An aspartate, set in a helix just after two lysines and an alanine, was the most distinctive residue of the site studied on this bacterial HdeA/HdeB family protein. The binder was a nanobody of 117 residues.

Target sequence: MKSKILTGLLLAAISLPAYTATVRMMGAGNVTCKEWTQLRTSMEYFSVGNWVLGFLSSTAWNTGKDILSAKKADTLFGAVDEFCSKETDQSIADAAVELADQLLDKASTQ

Starting nanobody: QVQLQESGGGLVQAGGSLRLSCKASGITLSDYHTTWYRQAPGKERELVALIYSSGFSITVDSVKGRFTISRDNVQNTVYLEMNNLKPEDTAVYYCNAEDLDTRTQYWGQGTQVTVSS

This is the structural model for those sequences.
Amino acid sequence: MKSKILTGLLLAAISLPAYTATVRMMGAGNVTCKEWTQLRTSMEYFSVGNWVLGFLSSTAWNTGKDILSAKKADTLFGAVDEFCSKETDQSIADAAVELADQLLDKASTQ
Amino acid sequence: QVQLQESGGGLVQAGGSLRLSCKASGITLSDYHTTWYRQAPGKERELVALIYSSGFSITVDSVKGRFTISRDNVQNTVYLEMNNLKPEDTAVYYCNAEDLDTRTQYWGQGTQVTVSS
Repeated sequence: MKSKILTGLLLAAISLPAYTATVRMMGAGNVTCKEWTQLRTSMEYFSVGNWVLGFLSSTAWNTGKDILSAKKADTLFGAVDEFCSKETDQSIADAAVELADQLLDKASTQ
Repeated sequence: QVQLQESGGGLVQAGGSLRLSCKASGITLSDYHTTWYRQAPGKERELVALIYSSGFSITVDSVKGRFTISRDNVQNTVYLEMNNLKPEDTAVYYCNAEDLDTRTQYWGQGTQVTVSS
């Protein structure tokens, strides 16, 4: 099951835009960027941050691209901060999708 | 070896200013969240200000408008600019950098700030 999904996801993920409005996101991925910034201020972001790390880890696993090599968690959260500073009404899942696309794009141009 | 080295503390009169520095070696502070804590005699250590890798920064209400945290990525140094100092700001100030992957915290030795009236 995973090997067939991995093969299909690899091809589809390379061709898809920066967002996946046709798929459901569950859990802390539905937290808004506005709330994320509040959680960063109170240092209560760890649960939501872990959701982002899980999403990116799954991206690496499914594509077979080691996009998180040498990355620190706080640097990835900084990328979420940057996205959310521009897109306050979007979700953490939207931020994670954009970050995943950027990381995959850098891996493809190597 | 990770080292955080605070400097810039000293004796200052109320209303004066100081700038504390936290220079790091063995880590790149732009990959960490860096926090200034302070501890007055007989009190618990308390957070004063923090800066995330993004540059987003926070100061606690008691120092808001008087203290500013910043980072120089070229010097690998985090600063705490303290203005309009008050006697209640007297404390040992500590720099902390946290590795969120391992949850390891790195601490400096602290620098004394003494504000006289």

All structures and effects on binding described here came from structure prediction, not from laboratory experiments. Numbering runs sequentially along each chain, without an antibody scheme. Edits were always to the nanobody, and each mutant was built from and compared with the reference, the best design up to that point.

In the starting model, nanobody His33 and Ser53 made backbone hydrogen bonds to the aspartate, target Asp74. In CDR2, Tyr52 hydrogen-bonded to the backbone of target Arg40 and rested against target Tyr45. In CDR3, Asp99 formed a salt bridge with target Lys72, and Leu100 lay against target Asp74 and Phe77.

## Mutant 1

Asp99Gly and Arg103Ala, both in CDR3, weakened the modelled interaction. Asp99 had paired with target Lys72, while Arg103 had only grazed target Phe46. The mutant could not be placed reliably on the target. Losing the charge pair may have mattered, as may the flexibility that glycine adds to a loop.

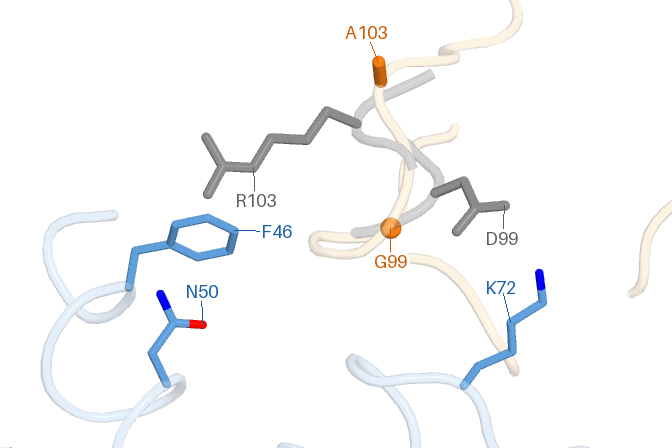
Asp99Gly and Arg103Ala overlaid on the reference pose near target Phe46 and Lys72, with old side chains gray, new ones orange and target residues blue. Only one of the repeated predictions is pictured each time, with dashes for its possible hydrogen bonds; the text goes by what most predictions agree on, which may be fewer bonds.

## Mutant 2

The modelled interaction also became weaker with Ser30Asp and Leu50Phe. Ser30 in CDR1 had brushed target Thr75, and Leu50 in CDR2 had sat against target Met43. No dependable pose emerged. A rigid ring may have fitted the methionine less well than leucine did, although the added charge could also have been responsible.

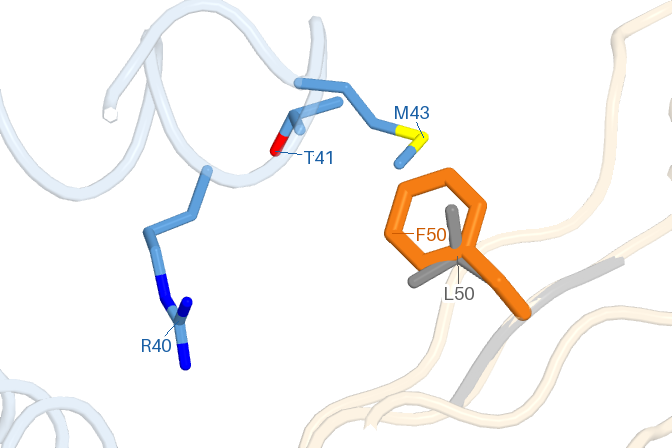
Leu50Phe overlaid on the reference pose beside target Arg40, Thr41 and Met43.

## Mutant 3

Tyr32Phe with Ile58Leu gave a weaker modelled interaction. Tyr32 in CDR1 had made glancing contact with target Lys72 and Asp74, and Ile58 in CDR2 had leaned on target Thr41. Although the edits only removed a hydroxyl and moved a branch, the mutant's placement was uncertain. The contacts offered no clear explanation.

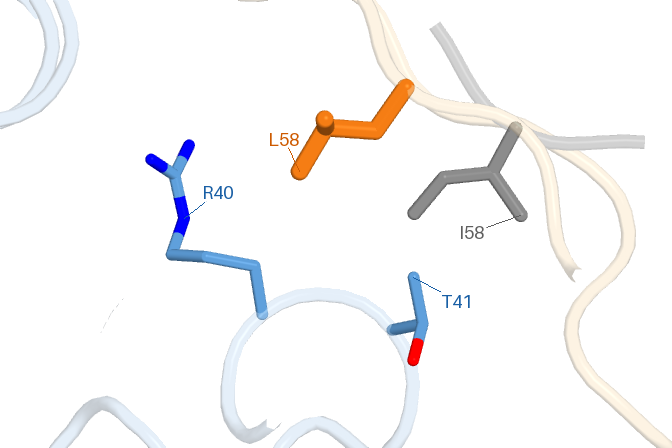
Ile58Leu with target Arg40 and Thr41.

## Mutant 4

With His33Pro and Leu100Asp, the modelled interaction became much stronger. In CDR1, Pro33 rested against target Asp74, replacing the backbone hydrogen bond of His33. In CDR3, Asp100 kept the leucine's contact with target Phe77 and now both touched and hydrogen-bonded to target Tyr45.

A carboxylate is a good partner for a tyrosine hydroxyl, and proline may have stiffened CDR1 in a useful shape, but neither edit was tested alone. The gain came despite the like charges of Asp100 and target Asp74 lying close together. It also outweighed the loss of the Asp99 salt bridge to target Lys72 and of a hydrogen bond from Asp101 to the backbone of target Ala73. Both edits entered the reference.

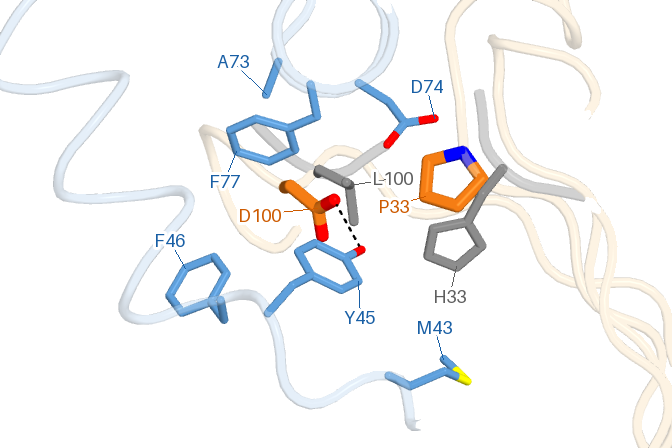
Leu100Asp and His33Pro among target Met43, Tyr45, Phe46, Asp74 and Phe77.

## Mutant 5

Asp31Lys, Pro33Arg and Asp100Phe made the modelled interaction far weaker, leaving no reliable pose. Asp31 in CDR1 had touched target Lys72, so a lysine there risked repulsion. Arginine replaced the compact proline beside target Asp74, and phenylalanine could not retain the side-chain hydrogen bonding of Asp100 at target Tyr45. Any of the three could have contributed.

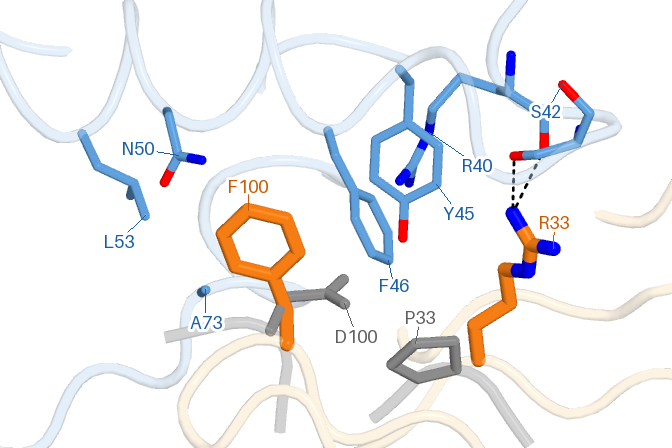
Asp100Phe and Pro33Arg with target Arg40, Tyr45, Phe46 and Ala73.

## Mutant 6

A large weakening of the modelled interaction followed Ser54Asp and Phe56Arg in CDR2. Ser54 had touched target Gly78 and hydrogen-bonded to target Asp81, while Phe56 had lain against target Arg40. The mutant had no well-defined position. Each edit introduced a charge matching that of its former partner, which made repulsion a plausible cause.

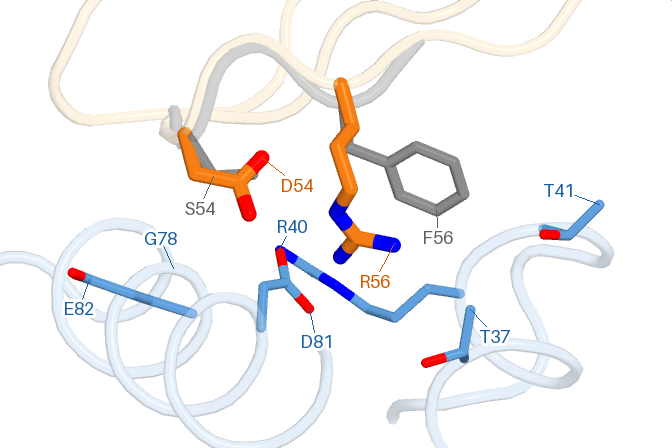
Phe56Arg and Ser54Asp overlaid on the reference pose near target Arg40, Gly78 and Asp81.

## Mutant 7

Leu50Gln together with Asp101Met left the modelled interaction weaker. Gln50 still touched target Met43, and Met101 settled against target Ala73, which Asp101 had only skimmed along with target Leu53. The contacts alone did not account for the decline. A polar amide may have suited the methionine poorly, or the negative charge lost from CDR3 may have been useful near the target's lysines.

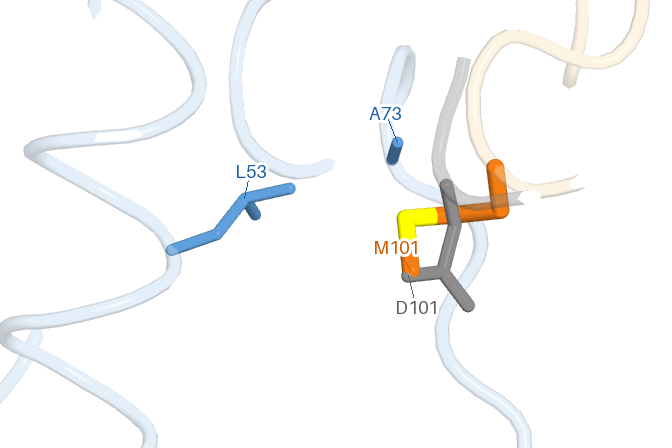
Asp101Met beside target Leu53 and Ala73.

## Mutant 8

The modelled interaction was much weaker after Pro33Leu, Ser57Thr and Asp100Leu, and the complex could not be predicted with confidence. Ser57 in CDR2 had no persistent target contact. The other edits removed the proline against target Asp74 and the hydrogen bond to target Tyr45. Leu100 had been compatible with a pose in the starting design, so the loss probably reflected undoing the earlier gain, perhaps compounded by leucine at position 33.

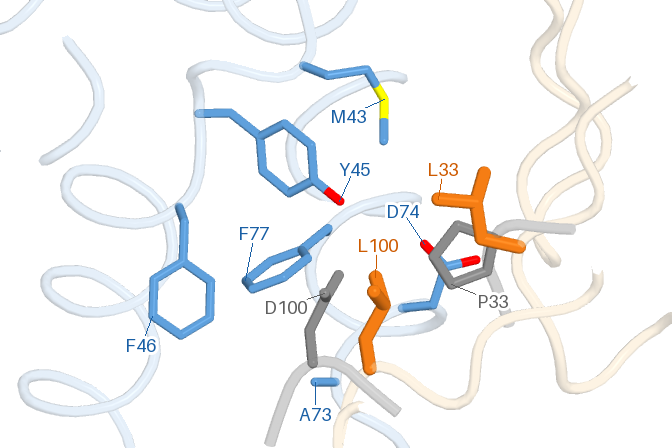
Asp100Leu and Pro33Leu near target Tyr45, Phe46, Asp74 and Phe77.

## Mutant 9

Pro33Asp and Ser53Asn sharply weakened the modelled interaction. Both original residues had pressed against target Asp74, with Ser53 also forming a backbone hydrogen bond to it. No convincing pose remained. Asp33 would have brought another carboxylate toward that acid, and asparagine may have been too large for the space serine occupied.

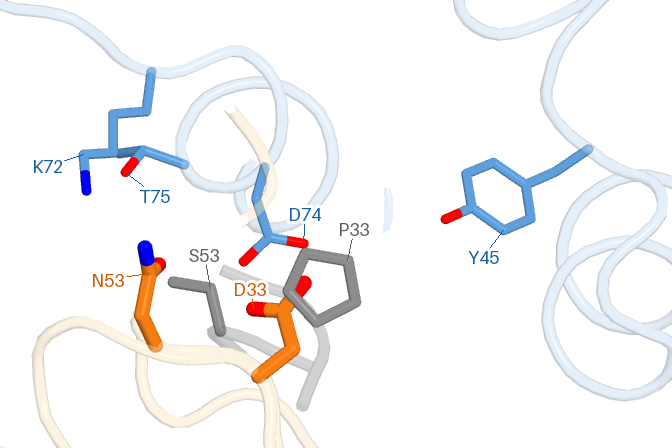
Ser53Asn and Pro33Asp around target Lys72, Asp74 and Thr75.

## Mutant 10

Pro33Glu and Ser53Asp likewise produced a far weaker modelled interaction, without a settled pose. Two small, neutral neighbors of target Asp74 had become acids, with nanobody Asp100 already nearby. The accumulated negative charge probably disfavored this arrangement, though loss of the proline was another possible cause.

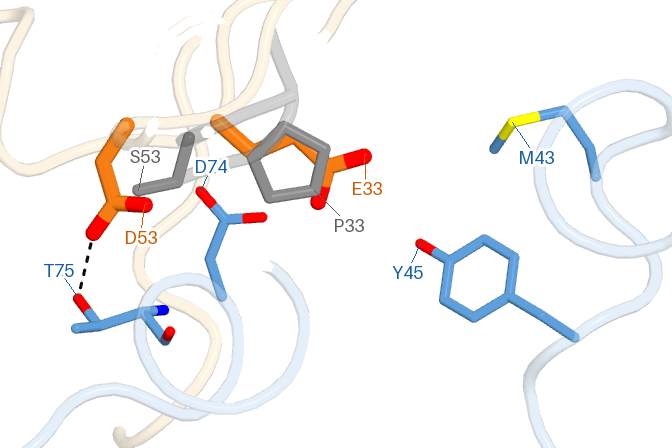
Ser53Asp and Pro33Glu with target Tyr45, Asp74 and Thr75.

## Mutant 11

For Tyr52Asp with Arg103Tyr, the modelled interaction weakened greatly. Tyr52 had lain against target Arg40 and Tyr45 while hydrogen-bonding to the Arg40 backbone, and Arg103 had by now come to rest on target Phe46. The mutant's placement was unreliable. Aspartate might pair with an arginine, but it lacked the reach and flat surface that tyrosine had supplied.

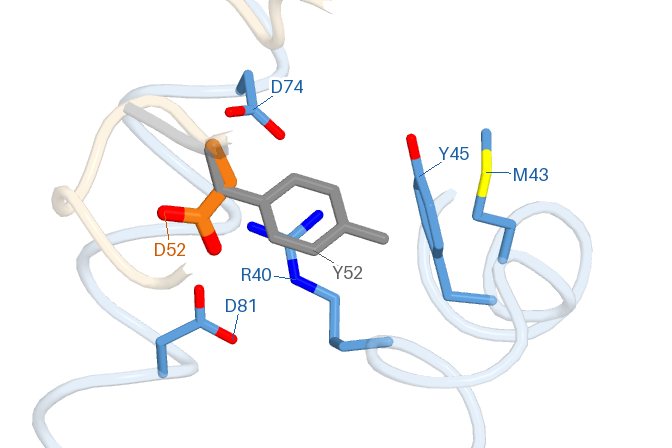
Tyr52Asp overlaid on the reference pose among target Arg40, Met43, Tyr45 and Asp74.

## Mutant 12

Ser57Thr and Ile58Tyr strengthened the modelled interaction. Thr57, like the serine, made no lasting target contact, and Tyr58 took over the isoleucine's place against target Thr41. Elsewhere, Pro33 gained contact with target Met43 and Leu50 with target Thr41, while framework Leu47 shifted from target Met43 to Ser42. Tyr32 lost its contact with target Lys72, and Ser54 with target Gly78.

The broader ring may have reseated the nanobody along the target's Thr41 to Met43 stretch, although an indirect effect of Thr57 could not be excluded. The pair was carried forward in the new reference.

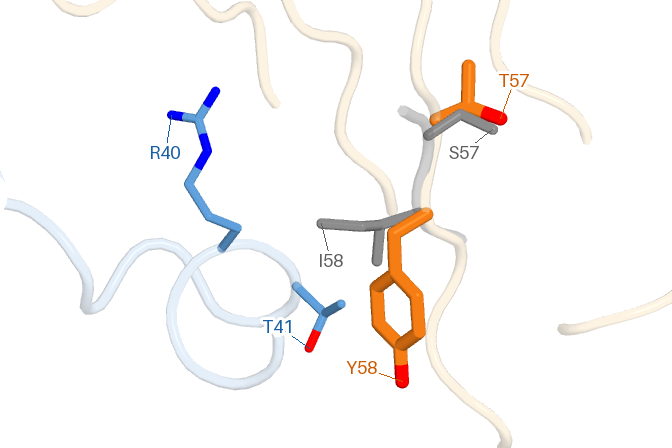
Ile58Tyr and Ser57Thr near target Arg40 and Thr41.

## Mutant 13

Combining Leu50Val, Tyr52Arg and Ser53Arg made the modelled interaction much weaker. These CDR2 positions had together covered target Arg40, Thr41, Met43, Tyr45 and Asp74, and no trustworthy pose survived their replacement. Valine shortened a nonpolar contact, and Arg52 would have faced target Arg40. Arg53 complemented target Asp74 in charge but may have been too bulky for serine's close hydrogen bonds.

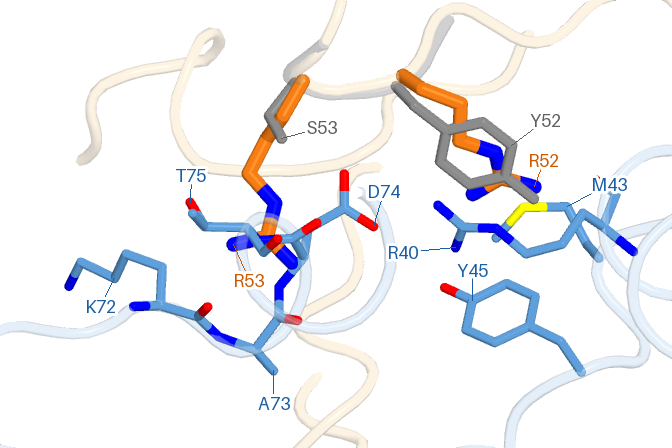
Tyr52Arg and Ser53Arg overlaid on the reference pose near target Arg40, Tyr45 and Asp74.

## Mutant 14

Thr35Trp, Tyr52Leu and Glu98Trp resulted in a greatly weakened modelled interaction, with no clear placement. Thr35 in CDR1 had grazed target Met43 and Glu98 in CDR3 had rested on it, so two tryptophans may have overcrowded that spot. Leucine also lacked the ring and hydroxyl that Tyr52 had presented to target Arg40 and Tyr45.

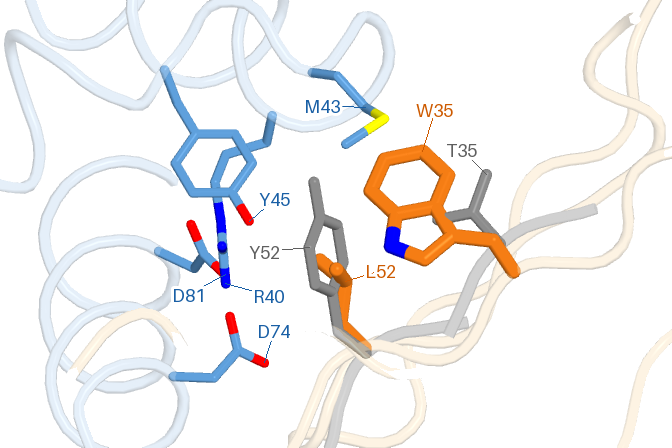
Tyr52Leu and Thr35Trp with target Arg40, Met43 and Tyr45.

## Mutant 15

The modelled interaction became far weaker with Tyr52Arg and Arg103Leu. Tyr52 had spanned target Arg40, Met43 and Tyr45, whereas Arg103 had touched only target Phe46. The pose was again uncertain. Since leucine is a reasonable partner for phenylalanine, losing the tyrosine seemed the likelier cause.

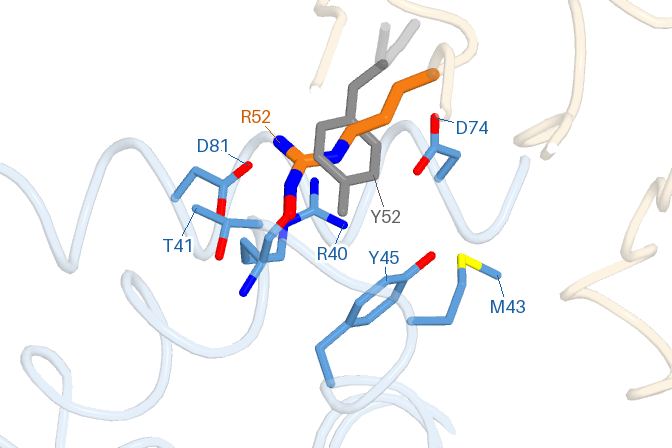
Tyr52Arg among target Arg40, Met43, Tyr45 and Asp74.

## Mutant 16

Tyr32His, Glu98Ser and Arg103Gln yielded a stronger modelled interaction. His32 only brushed target Asp74, where Tyr32 had grazed both it and target Lys72. Ser98 exchanged the glutamate's firmer contact with target Met43 for light ones with target Met43, Tyr45 and Phe46. Gln103 left target Phe46 and skimmed target Asn50. Meanwhile Tyr52 gained contact with target Asp74, and Pro33 lost its contact with target Met43.

The edited residues themselves made no close contacts. Smaller, largely neutral side chains may have let their neighbors settle better, but no single edit could be credited. All three joined the reference.

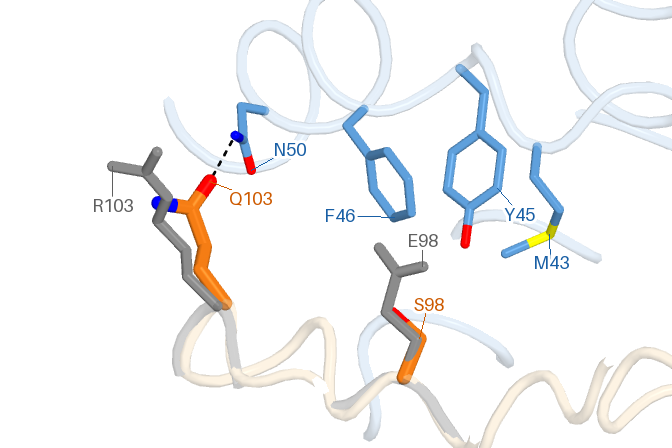
Glu98Ser and Arg103Gln beside target Met43, Tyr45, Phe46 and Asn50.

## Mutant 17

Pro33Ser with Tyr52Arg left the modelled interaction much weaker, and no pose could be assigned confidently. Pro33 and Tyr52 had both touched target Asp74, and the tyrosine had also reached target Arg40, Met43 and Tyr45. Serine gave up the proline's rigidity while arginine replaced the aromatic ring, so both may have contributed.

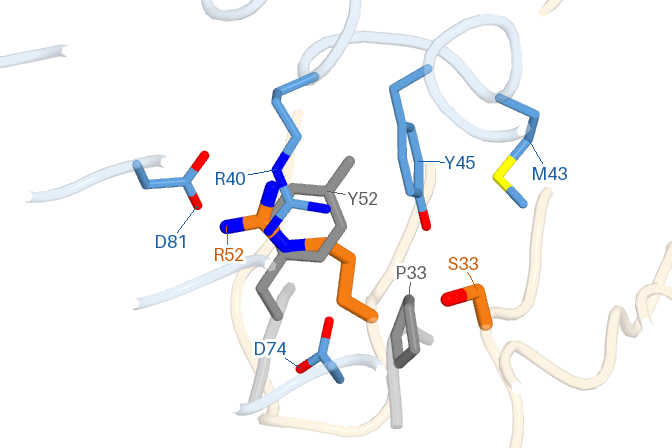
Tyr52Arg and Pro33Ser near target Arg40, Met43, Tyr45 and Asp74.

## The resulting design and the site's preferences

Mutant 16 was the best design overall, carrying Tyr32His, His33Pro, Ser57Thr, Ile58Tyr, Glu98Ser, Leu100Asp and Arg103Gln. Its interface was predicted with confidence, and its modelled interaction was far stronger than that of the starting nanobody.

Final nanobody: QVQLQESGGGLVQAGGSLRLSCKASGITLSDHPTTWYRQAPGKERELVALIYSSGFTYTVDSVKGRFTISRDNVQNTVYLEMNNLKPEDTAVYYCNASDDDTQTQYWGQGTQVTVSS

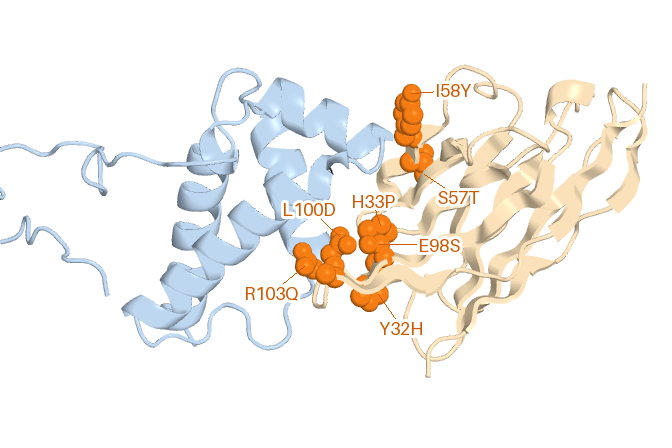
The whole final complex, with the target pale blue, the nanobody pale orange and side chains that differ from the start as orange spheres.

The predictions favored compact, neutral residues around target Asp74, with nanobody Pro33 resting against it and Ser53 supplying hydrogen bonds. They favored Tyr52, whose ring spanned target Arg40, Met43, Tyr45 and Asp74 and which hydrogen-bonded to the Arg40 backbone. Asp100 served as a polar partner for target Tyr45 while touching target Phe46 and Phe77. Every mutant replacing one of these four residues was predicted to be much weaker, although each also carried other edits.

Around this core, the models favored nonpolar or aromatic surface from nanobody Leu47, Leu50 and Tyr58 against target Thr41 to Met43. Acidic Asp31 and Asp101 lay by target Lys72, with Asp101 again hydrogen-bonding to the backbone of target Ala73. Smaller polar residues were accommodated at nanobody positions 32, 98 and 103. The predictions argued against further acids beside target Asp74 or Asp81, positive charges facing target Arg40 or Lys72, and bulky rings crowding target Met43.